# Mutating a helical minibinder against a DUF4136 protein

The starting design was a 74-residue minibinder, modelled against a DUF4136 domain-containing protein from Mucilaginibacter.

Target: MLAACGTMGQIGDSVRFSTSTAKLESALDSLYKNYPEYKIPATWAKYKSSIVKASPFTEDKFFYFKSNPEELYYVVLINDSVMTDDSARTRLAIRAVNRGSDKWILESGLDNDEEEAVIKRFDDEIVSKLRVYTKSKVLKEE

Starting design: NSKEEITEKIKKQARELLEEFKNAKTVEDRKIIKKKIRTVYYKLEYIRLEQVLSGNPDPEVISLIAEMEKALMQ

The predicted pose of the binder on its target:
Amino acid sequence: MLAACGTMGQIGDSVRFSTSTAKLESALDSLYKNYPEYKIPATWAKYKSSIVKASPFTEDKFFYFKSNPEELYYVVLINDSVMTDDSARTRLAIRAVNRGSDKWILESGLDNDEEEAVIKRFDDEIVSKLRVYTKSKVLKEE
Amino acid sequence: NSKEEITEKIKKQARELLEEFKNAKTVEDRKIIKKKIRTVYYKLEYIRLEQVLSGNPDPEVISLIAEMEKALMQ
């Protein structure tokens, strides 16, 4: 049911950071500097063009995982400051996963175990490091 | 409800909210309507993504998203 008002269509819940968009962007720069393996490799760059779009409220982010399984995550950084007075709020939301084909997998293409694995990998590898770089607690989307 | 029925329902909600926003008489009313627009905007943006990835973009969905973005920036 669509009971979660304000939730963007996505895989799992949004991950909220008690920080500004600028600070989260800086944390992402640090992530890629320290872990260049998360950068999309040249051989996968072709999958970006079909999914990216301009938006005043979101920034497209991509995280590459080399193995177990090899995957590319399409994630959006959401800046809700236009609609809230709290400029210290930003969110990351996983929108799709690519496993090396011209087909992106949306939430509806994942069973429950697959969805849990996607969320856990993002939390364990990306969110955990971003929490350190931002020195902020990560809040669940409400 | 089929995916097409859900999409048409959300498109209808978007049209109605944009009309309410245009006709709102006070700043406070506009603020309340903007919060509702935000919710429907994110649902419609996900539908847009699904449509584009399946090769079936809906020009009205794209147009409504642009109108809703304009409203949210006010």

Binder helix 2 supplied most of the interface. Its R38 formed a salt bridge with target D80, Y42 rested on target I78 and M83, and E45 paired with target K53 and R95. Further along, binder L49 and L53 met a largely nonpolar patch around target I51, W104 and L106. From helix 3, E69, L72 and M73 gathered around target F57.

All structures and mutational effects came from computational prediction, not from measurement. Each candidate was compared with the parent sequence, the best design up to that point, and mutations always refer to the binder.

## T39K and E45A

Together, these mutations were predicted to impair binding severely. Binder T39 had no stable contact, whereas alanine removed the E45 salt bridges to target K53 and R95. That loss may have mattered, but the candidate could not be placed reliably.

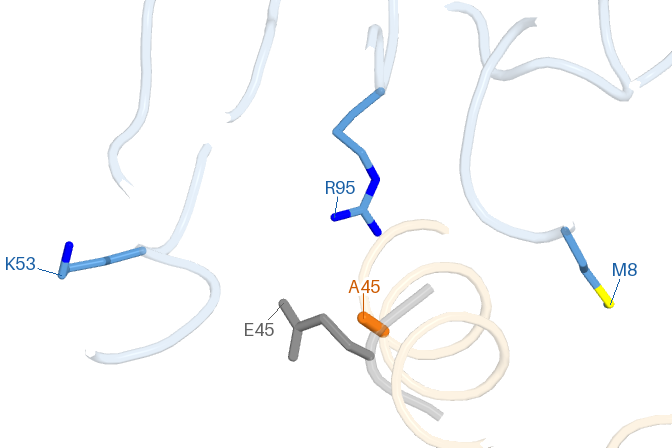
E45A near target M8, K53 and R95, with the old side chain gray, the new one orange and target residues blue. Only one of the repeated predictions is pictured each time, with dashes for its possible hydrogen bonds; some don't hold up in repeat predictions, and the text doesn't count them.

## L53E

This mutation was predicted to be damaging. Leucine had lain against target I51, W104 and L106, where a carboxylate would probably be poorly accommodated. No dependable binding mode emerged.

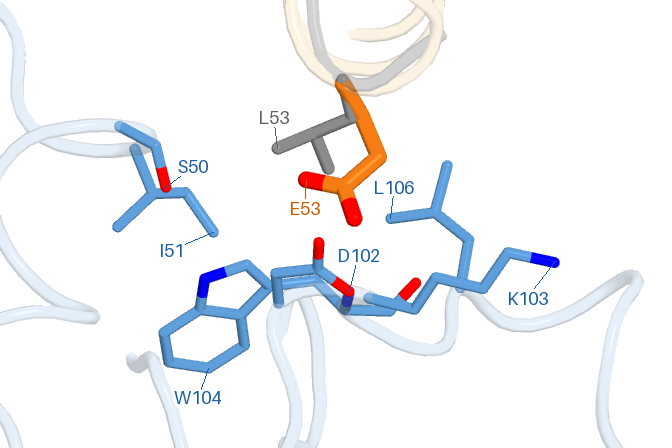
L53E, overlaid on the earlier design's pose, near target I51, W104 and L106.

## Y42D and R48Y

The pair was predicted to impair binding. Aspartate replaced a ring that had covered target I78 and M83, while tyrosine removed a positive charge near target K53 and R95. Losing nonpolar cover was a plausible cost, though the candidate's placement was uncertain.

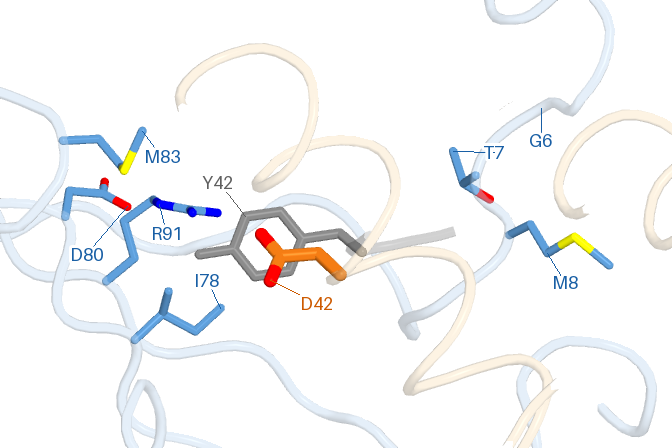
Y42D near target I78, D80, M83 and R91.

## T39H and L53W

These mutations were predicted to be tolerated, with no clear change. Tryptophan kept leucine's partners, reached target A96 and hydrogen-bonded to the backbone of target S50, while histidine only grazed target E142. Binder E45 lost its salt bridge to target K53, perhaps offsetting any gain. The parent sequence stayed.

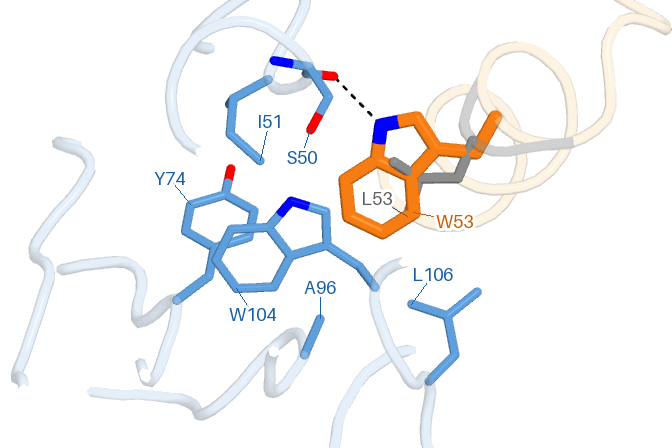
L53W among target S50, I51, A96, W104 and L106.

## L49F

Phenylalanine here was predicted to improve binding. Leucine had touched target I51 and R95, and the ring extended this to Y74, A96 and L106, apparently filling the pocket better. The gain came despite binder E45 losing target K53. This candidate became the parent sequence.

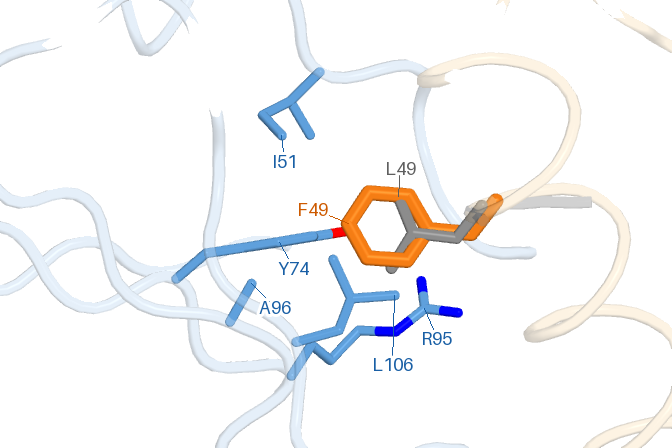
L49F among target I51, Y74, R95, A96 and L106.

## S54L

The prediction for S54L was neutral, and it was not kept. Neither serine nor leucine held a lasting contact, so the added nonpolar surface seemed to go unused.

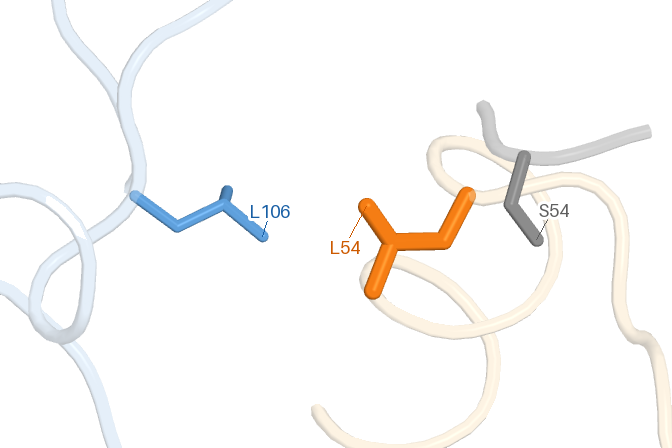
S54L with target L106.

## R38Y and L53I

This combination was predicted to be damaging. Tyrosine gave up the salt bridge to target D80 for packing on I78, V82 and M83 and a hydrogen bond to the N79 backbone. Isoleucine touched target L106 instead of W104. The binder shifted, and its Y42 and L72 left target M83.

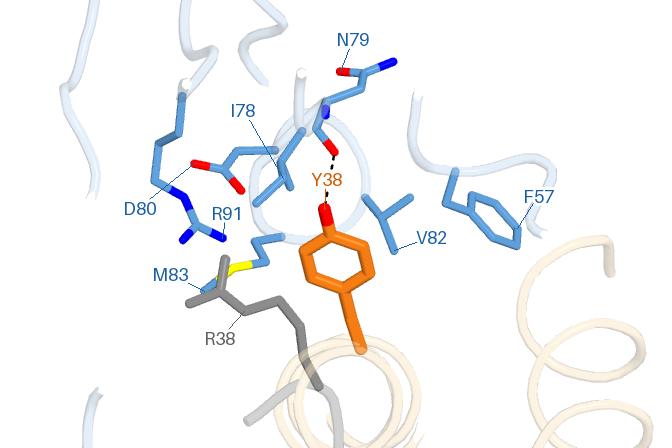
R38Y near target I78, N79, D80, V82 and M83.

## E45M and R48L

A large loss of binding was predicted for this pair. Binder R48 had only brushed target V52 and A54, but E45 had still paired with target R95. Removing that salt bridge was a possible cause, although no trustworthy complex was obtained.

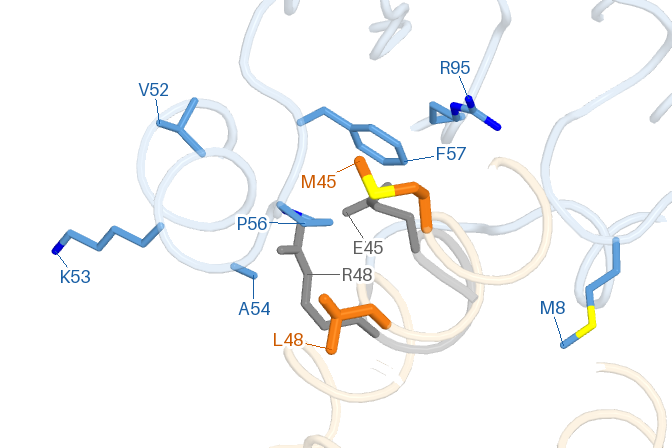
E45M and R48L near target V52, K53, A54 and R95.

## R38Y

On its own, R38Y was predicted to impair binding. The ring lay on target V82 and M83 with no polar bond to replace the D80 salt bridge, and binder Y42 and L72 again lost target M83. The earlier setback therefore did not require L53I.

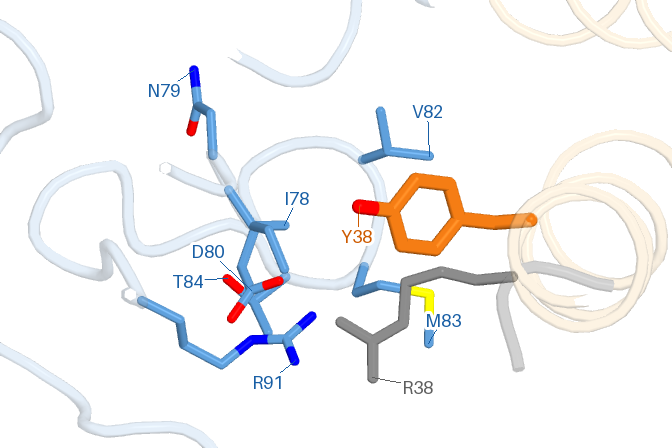
R38Y near target D80, V82 and M83.

## Y42F and L72T

These mutations were predicted to be damaging. Phenylalanine preserved the contacts with target I78 and M83, whereas threonine kept M83 but no longer reached target F57. The shorter, more polar residue at 72 was a reasonable suspect, though it was not tested alone.

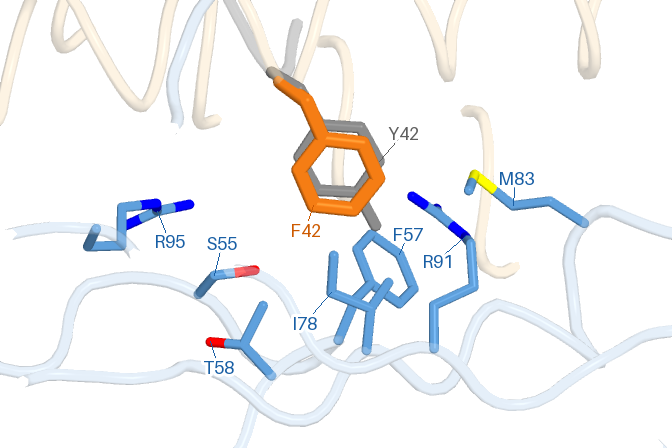
Y42F near target F57, I78 and M83.

## R38Y and Y46G

This pairing was predicted to be advantageous and became the parent sequence. Glycine surrendered the packing of binder Y46 on target G9 and R95, along with a hydrogen bond to the R95 backbone. Binder F49 now reached target G9, and Y38 packed on target D80 and M83 while hydrogen-bonding to D80 and the N79 backbone.

Since R38Y alone had been unfavorable, Y46G made the difference in this background. Removing the ring may have let the helix settle into a position that suited Y38.

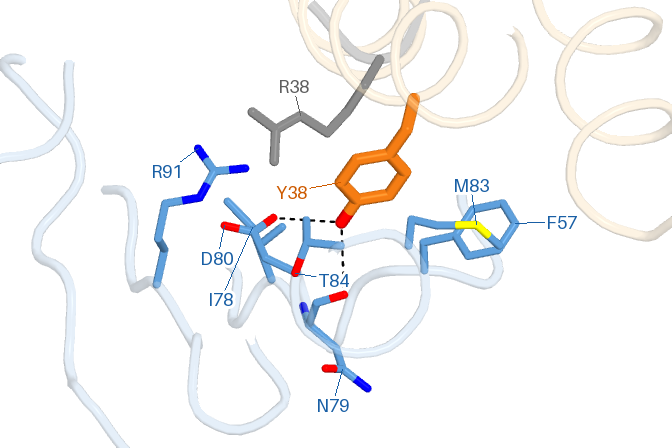
R38Y near target F57, N79, D80 and M83.

## F49M

Methionine was predicted to impair binding sharply. It kept target Y74 and R95 but lost G9, I51, A96 and L106, and binder E45 lost its salt bridge to target R95. A slender, flexible chain seemed unable to replace the broad ring.

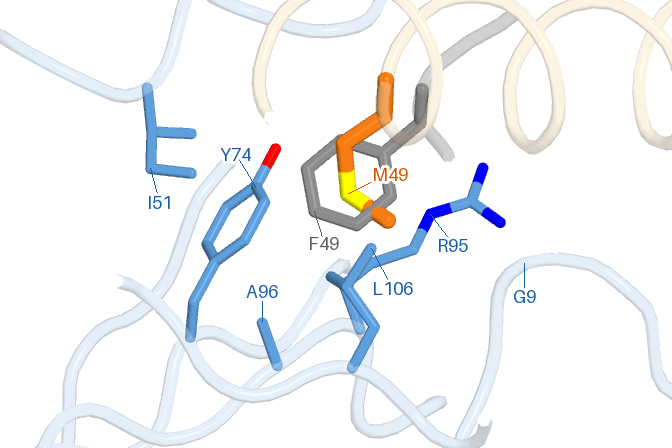
F49M among target G9, I51, Y74, R95, A96 and L106.

## L53I and M73L

Binding was predicted to improve with these mutations, and both were carried forward. Isoleucine touched target W104 as well as L106, where leucine had reached only L106. At 73, leucine kept target F57 but released P56. Better coverage of W104 may have helped, but neither mutation was isolated.

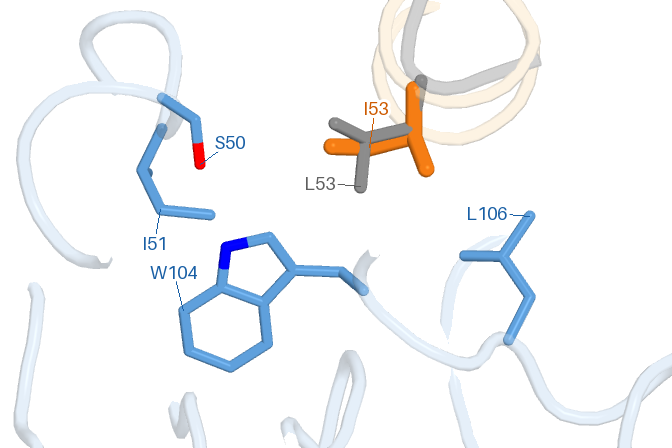
L53I near target I51, W104 and L106.

## K35N and F49Y

The pair was predicted to be highly damaging. Asparagine traded a salt bridge with target D85 for contact with M83, although binder K31 picked up D85. Tyrosine gained target I51 but lost G9 and A96, and binder E50 lost its hydrogen bond to the target G9 backbone. The added hydroxyl may have fitted the pocket poorly.

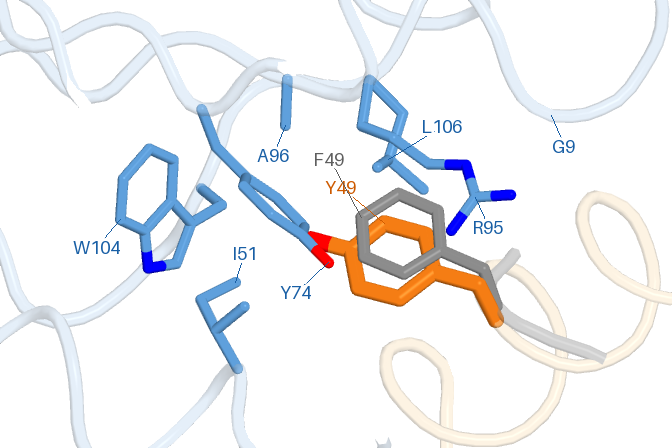
F49Y among target G9, I51, Y74, R95, A96 and L106.

## E50Q and V52G

These mutations were predicted to impair binding greatly. Glutamine stayed on target G9 and L106 but lost M8 and the hydrogen bond to the G9 backbone. Position 52 made no consistent contact either way, though glycine there could have loosened the helix.

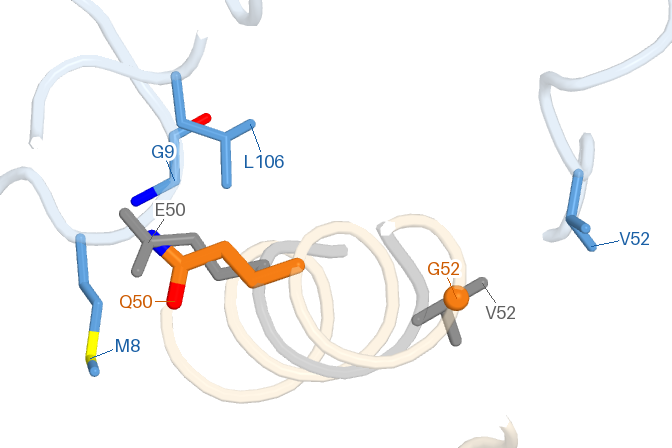
E50Q and V52G with target M8, G9, V52 and L106.

## E45L and I47W

A damaging effect was predicted here. Leucine still touched target S55 but could not pair with R95, and tryptophan found no partner beyond target M8, which isoleucine had already met. The lost salt bridge again offered a possible explanation.

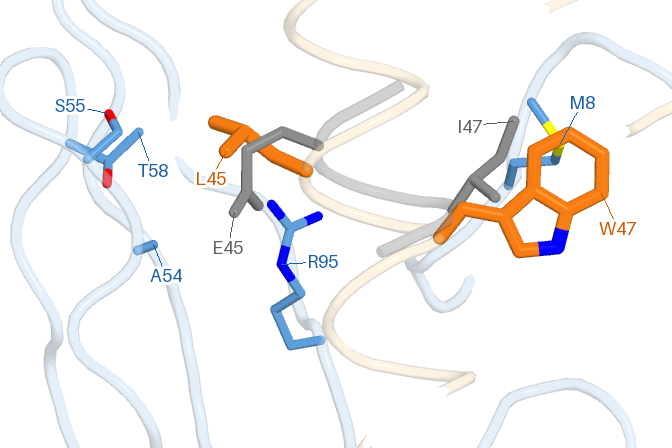
E45L and I47W near target M8, S55 and R95.

## Y42L and K43R

This candidate was predicted to improve binding and became the parent sequence. Leucine kept target I78 but dropped tyrosine's hydrogen bond to target Q10, and neither lysine nor arginine at 43 engaged the target steadily. The contacts did not explain the gain.

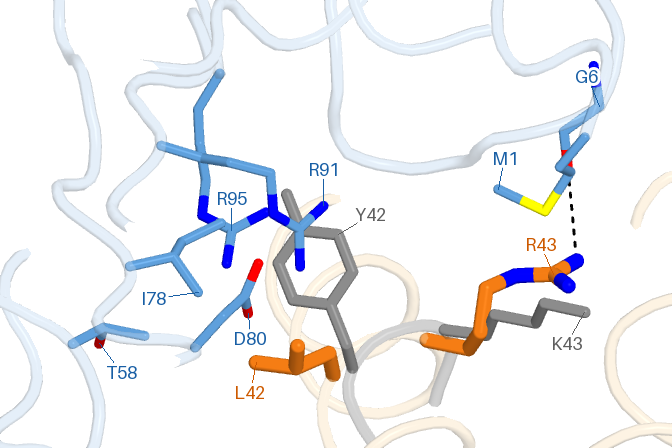
Y42L and K43R near target T58, I78, D80 and R91.

## I53V and E69K

Together these were predicted to impair binding. Valine retained target W104 and L106, while lysine only skimmed target P56, against which glutamate had packed. Either the smaller side chain or the charge reversal could have been responsible.

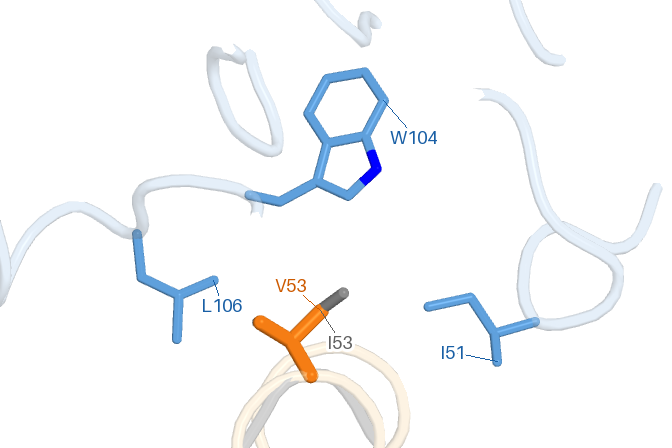
I53V near target I51, W104 and L106.

## G46D

Aspartate was predicted to be severely damaging, despite forming a salt bridge with target R95. Binder E50 lost target M8 and its hydrogen bond to the G9 backbone. A charged side chain where glycine had left room probably disturbed the fit against this loop.

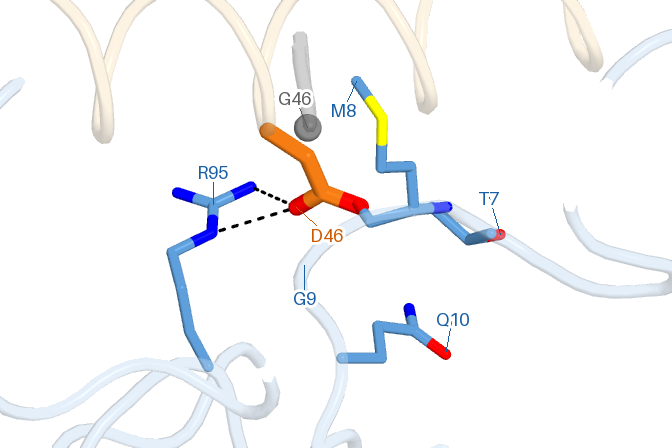
G46D near target M8, G9, Q10 and R95.

## The final design

The best design was the Y42L and K43R candidate, which also carried R38Y, Y46G, L49F, L53I and M73L. It was predicted to bind far better than the start, with a confidently modelled interface.

Final design: NSKEEITEKIKKQARELLEEFKNAKTVEDRKIIKKKIYTVYLRLEGIRFEQVISGNPDPEVISLIAEMEKALLQ

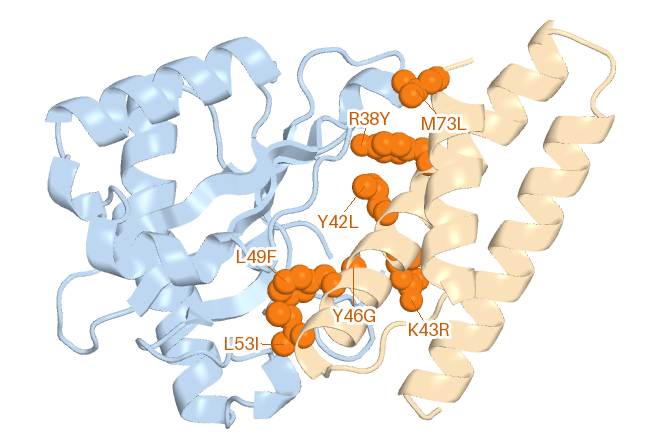
The final complex, with the target pale blue, the binder pale orange and side chains that differ from the start as orange spheres.

## What this target wants from a binder

The predictions favored phenylalanine at binder position 49, in the pocket of target I51, Y74, R95, A96 and L106, and a sizeable nonpolar residue such as isoleucine at 53, against target W104 and L106. Tyrosine at 38, hydrogen-bonded to target N79 and D80, was favored only alongside glycine at 46.

Around these, the preferred design placed binder L42 on target I78, and binder Y41, L72 and L73 on target F57. Binder K3, I47 and E50 met target M8, with E50 also bonded to the target G9 backbone. Keeping glutamate at 45, 50 and 69 looked prudent, although each was only replaced alongside another mutation.

The predictions argued against methionine at 49 and acidic residues at 46 or 53, and less directly against tyrosine at 49, aspartate at 42 and threonine at 72. A new salt bridge was not enough when the neighboring fit suffered.